Substitutions in an antibody Fv designed against UPF0235 protein GYA66_12135

The target is UPF0235 protein GYA66_12135 from Hyphomicrobiales.

Target sequence: MAPLRTTPKGLFLDVKATPKAARAEVAGIRNGALLVKVTAAPEKGKANAAVAALLAKEMGIPKSAFELVTGDTDRNKSFRLVSHAEAVQSWLEGLRGRLHQE

Starting Fv, numbered sequentially along each chain: VH: QVQLVQSGAEVKKPGASVKVSCKASGYNFTVSAINWVRQAPGQGLEWMGNIYPDDGDTNYNEKFKNRVTMTRDTSTSTVYMELSSLRSEDTAVYYCARRLAGLLLYWGQGTLVTVSS VL: DIVMTQSPDSLAVSLGERATINCKSSQSLLDSDFDINLLTWYQQKPGQPPKLLIYWASERISGVPDRFSGSGSGTDFTLTISSLQAEDVAVYYCQNYLTEARTFGGGTKVEIK

The predicted pose of the binder on its target:
């Protein structure tokens, strides 16, 4: 189920992030990615930490559930779900169920 | 699941203030902005402002900026909208709505405020 | 603030016929970062809060019948009801959310002719 992707190395959450937004927020799901705005500057590490913090807060799980795998300096990021995968999946199903059902 | 329950209808005189509450349940109260939208009888929808429950930050429609105050109480998962110096044209149904993914997806039932002498 | 202008103010349409509602914004609603138009359509029936129908100008919210469709980009948007049903009698609003201010169009009342 996009934006979750099953790989040999585990479950990956694909994210497209926009830095320097006025407020941190989830903006939807499009083209197989979770769209995320963060307030942090685009400097390396700051935006990545802000994305993980936002998602953890939104889903009610620890920030450590998300391990950045790709996209350290790219808007297109992938996080491996090292824990709480069922909570992330349930949260995504809830969001998709409100926005669009196919 | 997600529910926004507003306080009951109020009747006020011109010059008074009103404070409408909106109690949220079924989600993490601090993650989503709450917006306030009003609708006068027979009229369209008018955005009044929003509040971010985590830090209490607000954005107000310029029309109401000097008369509206939005606050929250995280211990009760409740936001408040207070409108002062009431006039007859402030007679309206006042709605709270939760923002999710930028969208106003969940709405309270509305609170009728009537301003008459 | 972004001004949203709807037309017409009201329209009467026979059951099963097409209803078309137009919405213009005073500036582009295109979010170039995500390539989406930050425009929503709401339906409101008497005594009820508004119900979100369409987001991103053209994407239906879950449970919305496919007779409702949205189109347009930038500043010009259209809501179409392809075959009007009795339960579609309502007031329809467009709304931008490009900025914090969620400004609405003036509404279009749809009635059965």
């Amino acid at each position: 189920m996009a934006p979750l992707r099953t790989t040999p190395k585990g479950l990956f959450l694909d994210v497209k992030a926009t830095p320097k937004a006025a407020r941190a927020e989830v903006a939807g799901i499009r083209n197989g990615a979770l769209l995320v705005k963060v307030t942090a500057a685009p400097e390396k590490g700051k935006a990545n930490a802000a994305v993980a913090a936002l998602l953890a807060k939104e889903m009610g799980i620890p920030k450590s559930a998300f391990e950045l795998v790709t996209g350290d300096t790219d808007r297109n990021k992938s996080f491996r779900l090292v824990s709480h995968a069922e909570a992330v999946q349930s949260w995504l199903e809830g969001l998709r169920g409100r926005l669009h059902q196919e | 699941q997600v529910q926004l329950v507003q306080s009951g209808a109020e009747v006020k005189k011109p010059g008074a203030s009103v404070k409408v509450s909106c109690k949220a349940s079924g989600y993490n109260f601090t993650v989503s902005a709450i917006n306030w939208v009003r609708q006068a009888p027979g009229q369209g929808l008018e955005w009044m402002g929003n509040i971010y429950p985590d830090d209490g930050d607000t954005n107000y429609n310029e029309k109401f900026k000097n008369r509206v105050t939005m606050t929250r109480d995280t211990s009760t998962s409740t936001v408040y909208m207070e409108l002062s110096s009431l006039r007859s044209e402030d007679t309206a149904v006042y709605y709270c709505a939760r923002r999710l993914a930028g969208l106003l997806l969940y709405w309270g039932q509305g609170t009728l405020v009537t301003v008459s002498s | 603030d972004i001004v949203m202008t709807q037309s017409p103010d009201s329209l009467a349409v026979s059951l099963g016929e097409r209803a078309t509602i137009n919405c213009k914004s005073s500036q582009s609603l295109l979010d170039s970062d995500f390539d989406i138009n930050l425009l929503t359509w709401y339906q409101q029936k008497p005594g009820q809060p508004p119900k979100l129908l369409i987001y991103w100008a053209s994407e239906r919210i879950s449970g919305v019948p496919d007779r409702f469709s949205g189109s347009g980009s930038g500043t010009d948007f259209t809501l179409t009801i392809s075959s009007l049903q009795a339960e579609d009698v309502a007031v329809y609003y467009c709304q931008n959310y490009l900025t914090e201010a969620r400004t609405f169009g003036g509404g279009t009342k749809v009635e059965i002719k």

Every structure and binding outcome described here is a computed prediction, not a measurement.

1. A substitution is made in the starting binder: heavy D54Y. The predicted outcome for binding is an improvement. In CDR-H2, heavy Asp54 forms salt bridges with target Arg23 and Lys57, whereas the tyrosine lies against the target loop at Gly60 and Ile61. Heavy Asp57 takes over the pairing with target Lys57, so the ring plausibly adds nonpolar contact while the lysine keeps a partner. This mutant becomes the running best.

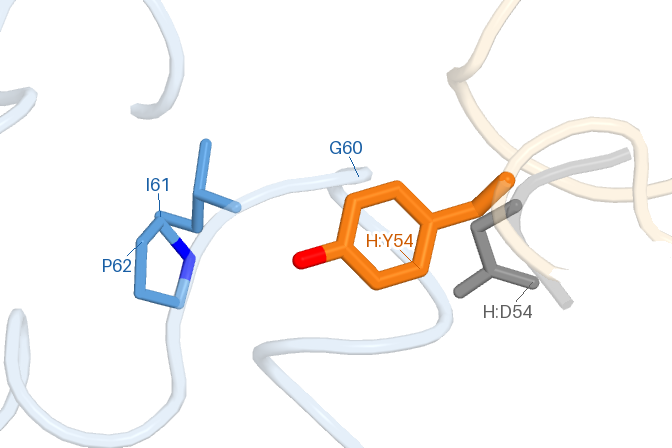
Heavy D54Y beside target Gly60, Ile61 and Pro62, with the old binder laid onto the new pose, the old side chain gray, the new one orange and target residues blue. Dashes in these pictures mark polar contacts in a single prediction; a bond that most other predictions lack is treated as absent in the text.

2. In a word, the prediction for light L38E is better. The CDR-L1 leucine only grazes target Lys37, but glutamate forms salt bridges with both Lys37 and Arg23 of the target. An acid appears to suit this basic patch well enough to outweigh contacts lost nearby at target Thr18 and Ala27. The substitution is carried forward.

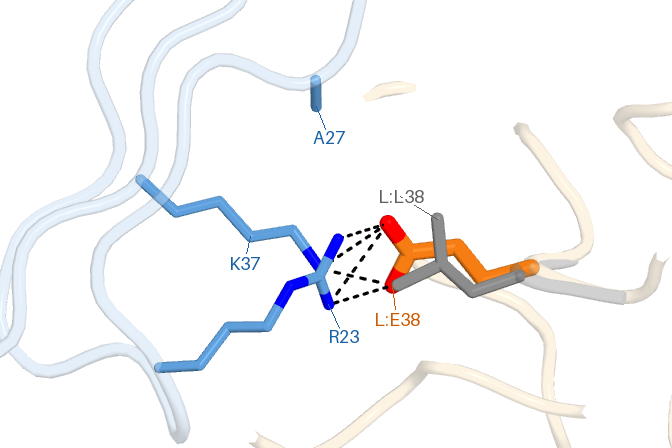
Light L38E with target Arg23, Ala27 and Lys37.

3. For the heavy L105Y mutant, the computed verdict is an equivalent binder. Either side chain at this CDR-H3 position rests against target Arg98, although the mutant lacks the backbone hydrogen bond to it. Elsewhere the loop loses contact with target Trp91 and gains a salt bridge to target Glu58, changes that may cancel. Heavy Leu105 stays.

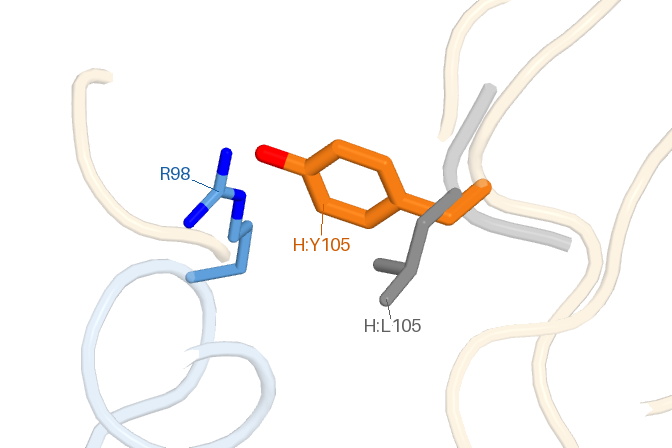
Heavy L105Y beside target Arg98.

4. Predicted affinity following heavy L100I and light F34Q, with the running best as reference, is maintained. In CDR-H3, isoleucine keeps contact with target Trp91 but not Leu95. In CDR-L1, glutamine still meets target Leu35 and Lys37, without the ring's reach to Lys16 and Val36. The contacts do not explain why these losses cost so little, and neither substitution is kept.

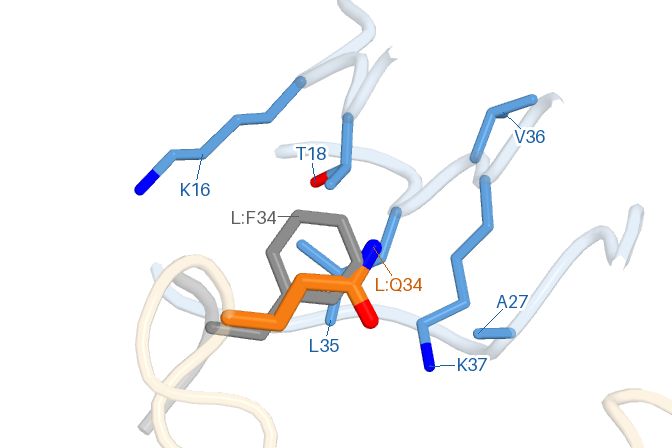
Light F34Q among target Lys16, Leu35, Val36 and Lys37.

5. The binder receives light Y97S, and the predicted outcome is a large decline. Serine preserves the backbone hydrogen bond from this CDR-L3 position to target Arg23, but the ring's contact with the arginine disappears. Aromatic faces pair well with arginine, and this one may also steady it for the salt bridge with light Glu38. Heavy-chain hydrogen bonds to target Glu58 and Ile61 are lost too. The tyrosine is retained.

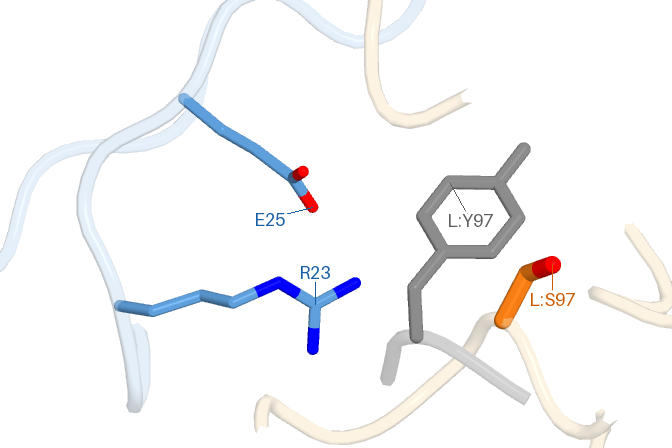
Light Y97S near target Arg23 and Glu25.

6. Taken together, light I61V and light L98F come out better in the prediction. In CDR-L2, valine settles against target Arg98, which isoleucine only brushes. In CDR-L3, phenylalanine makes the same backbone hydrogen bond to target Arg23 as leucine. Light Tyr55 and Trp56 also gain contact with target Gln101, suggesting a closer fit to the target's C-terminal segment, though this mutant alone cannot apportion the credit. Both substitutions enter the running best.

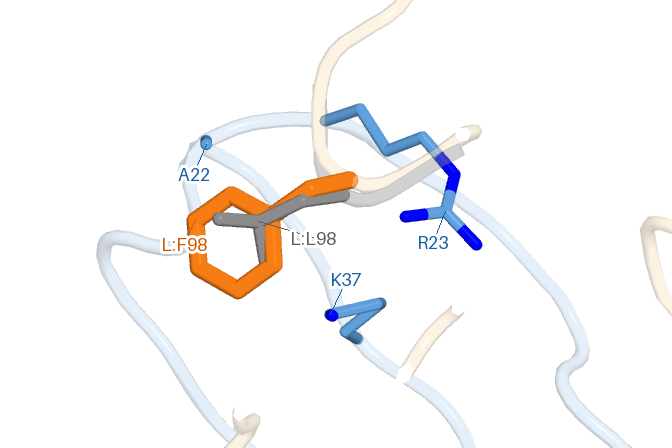
Light L98F with target Ala22, Arg23 and Lys37.

7. The modelled verdict on heavy S32K is an impaired binder. The CDR-H1 serine hydrogen-bonds to target Glu58, both backbone to backbone and through its side chain. Lysine might seem a natural partner for that glutamate, but it gives up these bonds and lies against target Trp91 instead, probably because it is too long for the serine's geometry. Serine stays.

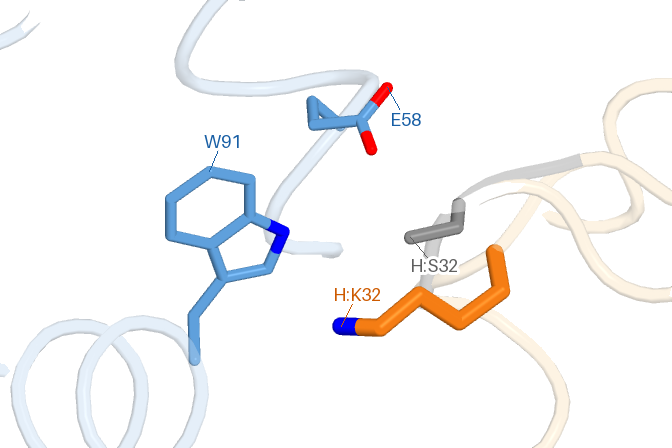
Heavy S32K with target Glu58 and Trp91.

8. With heavy Y54F and light Y55V, predicted affinity decreases sharply from the running best. Heavy Phe54 remains against target Gly60 and Ile61 but loses the hydrogen bond to the Ile61 backbone and the contact with Lys57. Light Tyr55, a framework residue, touches target Leu99 and Gln101 and bonds to the His100 backbone, while valine reaches only Leu99. Either substitution could be responsible, and neither is adopted.

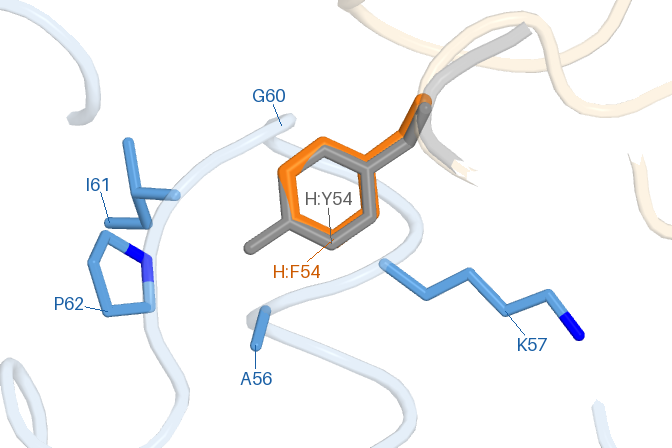
Heavy Y54F beside target Lys57, Gly60 and Ile61.

9. Light E38A is introduced, and the expected outcome for binding is a decline. Alanine makes no lasting contact with the target, so the salt bridges to target Arg23 and Lys37 vanish. Since glutamate outperforms both leucine and alanine, its charge is the likely advantage, and it remains in place.

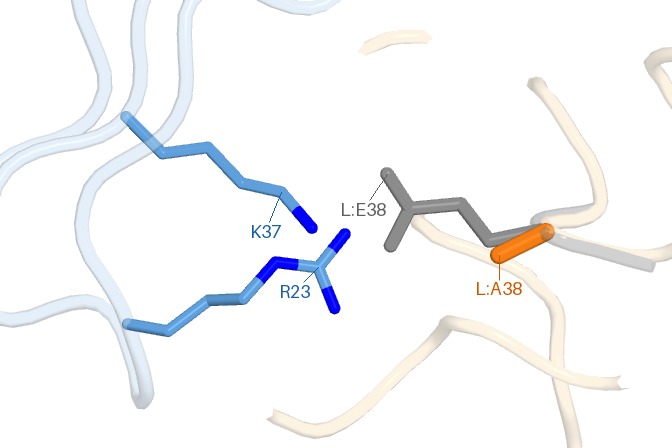
Light E38A with target Arg23 and Lys37.

10. Summed up in a word, the predicted effect of heavy Y52A is neutral. The CDR-H2 ring leans on target Lys57, which alanine scarcely reaches. Heavy Asp55 now meets that lysine and heavy Tyr54 extends to target Ala56, so neighbours may compensate for the missing ring. The running best is unchanged.

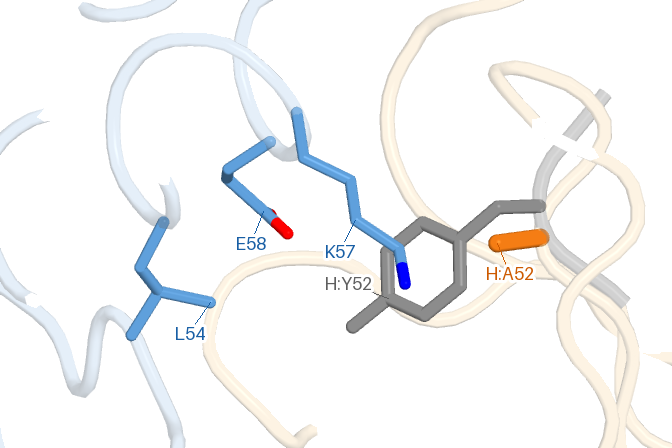
Heavy Y52A near target Leu54, Lys57 and Glu58.

11. For light D33N combined with light Y55L, the computed verdict is a greatly impaired binder. In CDR-L1, asparagine replaces the salt bridge to target Arg75 with a hydrogen bond, keeps the bonds to target Lys16 and Thr18, and also bonds to the Ala17 backbone. Light Leu55 hardly reaches target Leu99 and loses His100 and Gln101, while neighbouring CDR-L2 contacts with target Arg98 fall away. The wider disruption surrounds light position 55, but the effects are not separated here. Both substitutions are discarded.

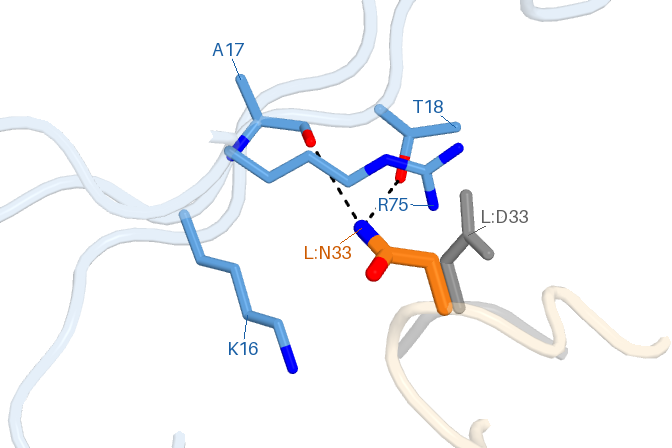
Light D33N among target Lys16, Ala17, Thr18 and Arg75.

12. After heavy Y54H and heavy L100I, modelled affinity holds at about the level of the running best. Histidine keeps contact with target Lys57 and Gly60 but loses Ile61, including the backbone hydrogen bond, which therefore seems dispensable in this setting. Isoleucine here meets both target Trp91 and Leu95, as leucine does. Neither substitution is carried forward.

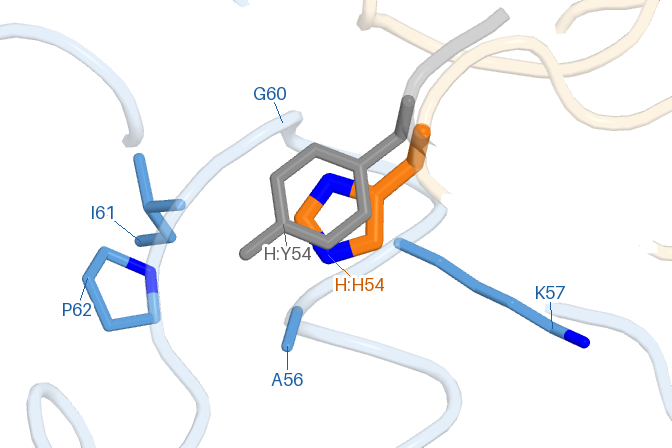
Heavy Y54H beside target Lys57, Gly60 and Ile61.

13. The reversion light F98L is made, and the predicted outcome is essentially no change. The hydrogen bond to target Arg23 comes from the binder's backbone and survives with either side chain. Because this mutant retains light Val61, the gain in mutant 6 most likely comes from light I61V. The running best keeps light Phe98.

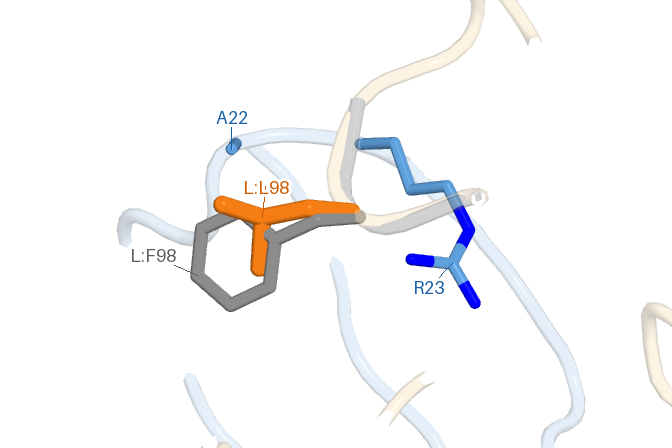
Light F98L with target Ala22 and Arg23.

14. The one-word prediction for heavy G102D is worse. The CDR-H3 glycine bonds through its backbone to target Glu25. Aspartate gains a salt bridge with target Arg23 but brings a negative charge close to Glu25, which loses its salt bridge with heavy Arg99. Repulsion and the broken pairing probably outweigh the new attraction, and glycine is retained.

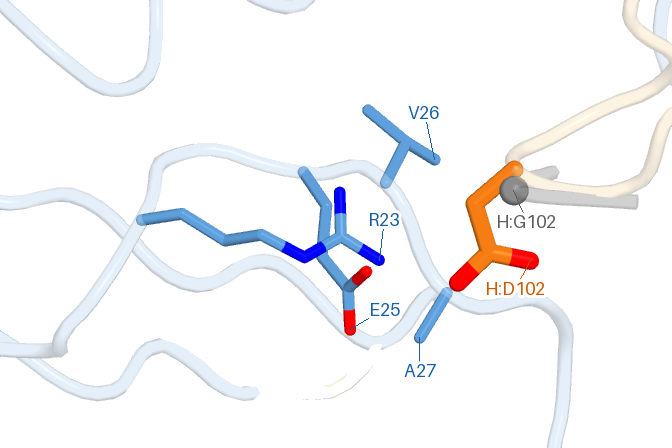
Heavy G102D among target Arg23, Glu25, Val26 and Ala27.

15. For light Y55L alone, the predicted verdict is a severely impaired binder. Leucine touches target Leu99 but offers neither the contact with Gln101 nor the hydrogen bond to the His100 backbone, and light Val61 and Ser62 lose interactions with target Arg98. This substitution is enough to account for mutant 11, and it suggests that losing the same tyrosine harms mutant 8. Whether the ring or the hydroxyl matters more is unresolved. Light Tyr55 stays.

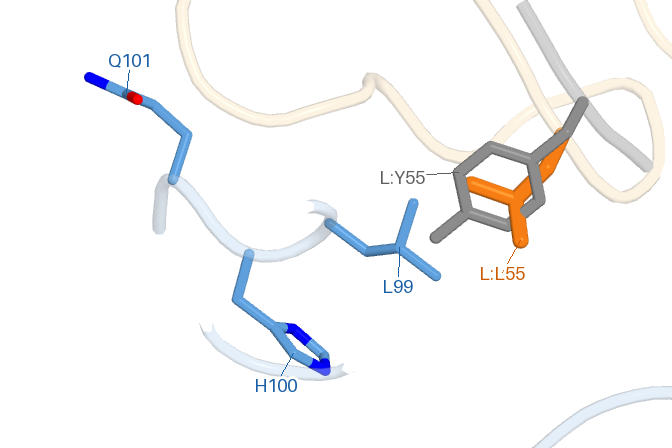
Light Y55L beside target Leu99, His100 and Gln101.

16. Expected affinity following heavy V31I and light V61F decreases relative to the running best. The CDR-H1 isoleucine makes firmer contact with target Trp91, and the CDR-L2 phenylalanine reaches target Leu99 as well as Arg98. However, heavy Leu100 loses target Trp91, and light Ser62 loses its hydrogen bonds to the target Arg98 backbone. The larger side chains may displace useful neighbours, though neither can be blamed individually. Neither is kept.

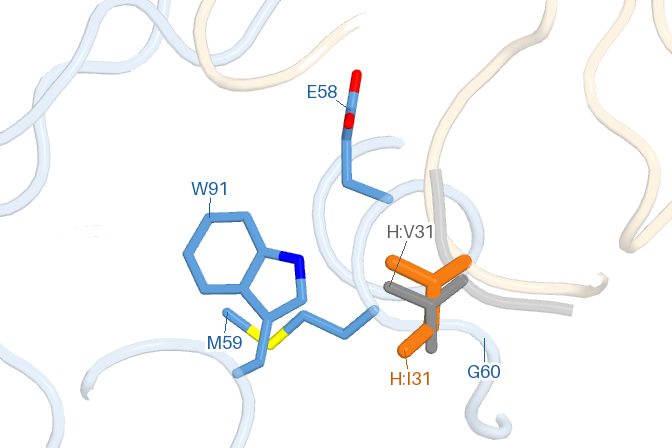
Heavy V31I near target Glu58, Met59, Gly60 and Trp91.

The best design overall is mutant 6, which carries heavy D54Y with light L38E, I61V and L98F. It is predicted to bind far better than the starting Fv, and its interface is modelled with confidence.

Final sequence: VH: QVQLVQSGAEVKKPGASVKVSCKASGYNFTVSAINWVRQAPGQGLEWMGNIYPYDGDTNYNEKFKNRVTMTRDTSTSTVYMELSSLRSEDTAVYYCARRLAGLLLYWGQGTLVTVSS VL: DIVMTQSPDSLAVSLGERATINCKSSQSLLDSDFDINELTWYQQKPGQPPKLLIYWASERVSGVPDRFSGSGSGTDFTLTISSLQAEDVAVYYCQNYFTEARTFGGGTKVEIK

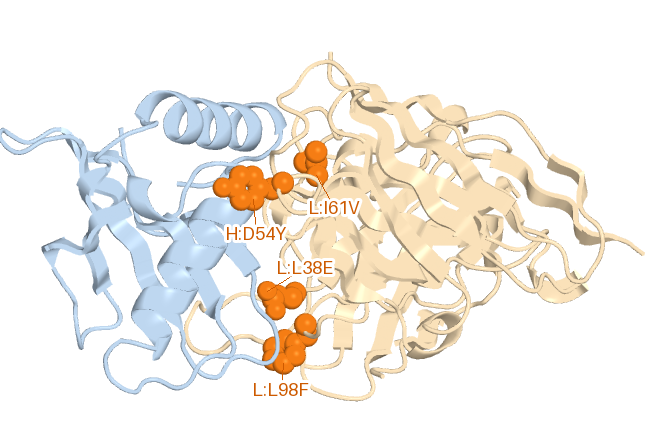
The whole final complex, with the target pale blue, the binder pale orange and side chains that differ from the start as orange spheres.

The predictions favor a binder that matches the target's basic patch and fits closely along its C-terminal segment. Target Arg23 and Lys37 are best served by glutamate at light 38, with light Tyr97 against the arginine. The target stretch from Arg98 to Gln101 favors tyrosine at light 55 and a compact valine at light 61, beside the hydrogen bonds of light Ser62. On the heavy chain, the preferred residues are tyrosine or histidine at 54 against target Gly60, a small polar serine at 32 for target Glu58, and glycine at 102 beside target Glu25. Heavy 100 accepts leucine or isoleucine against target Trp91, and heavy 52 and 105 and light 34 and 98 tolerate the alternatives tried.

The predictions weigh most heavily against replacing light Tyr55 or Tyr97 with smaller, nonaromatic residues. They also disfavor removing the acid at light 38, placing an acid next to target Glu25, putting a long lysine at heavy 32, and enlarging heavy 31 and light 61 together.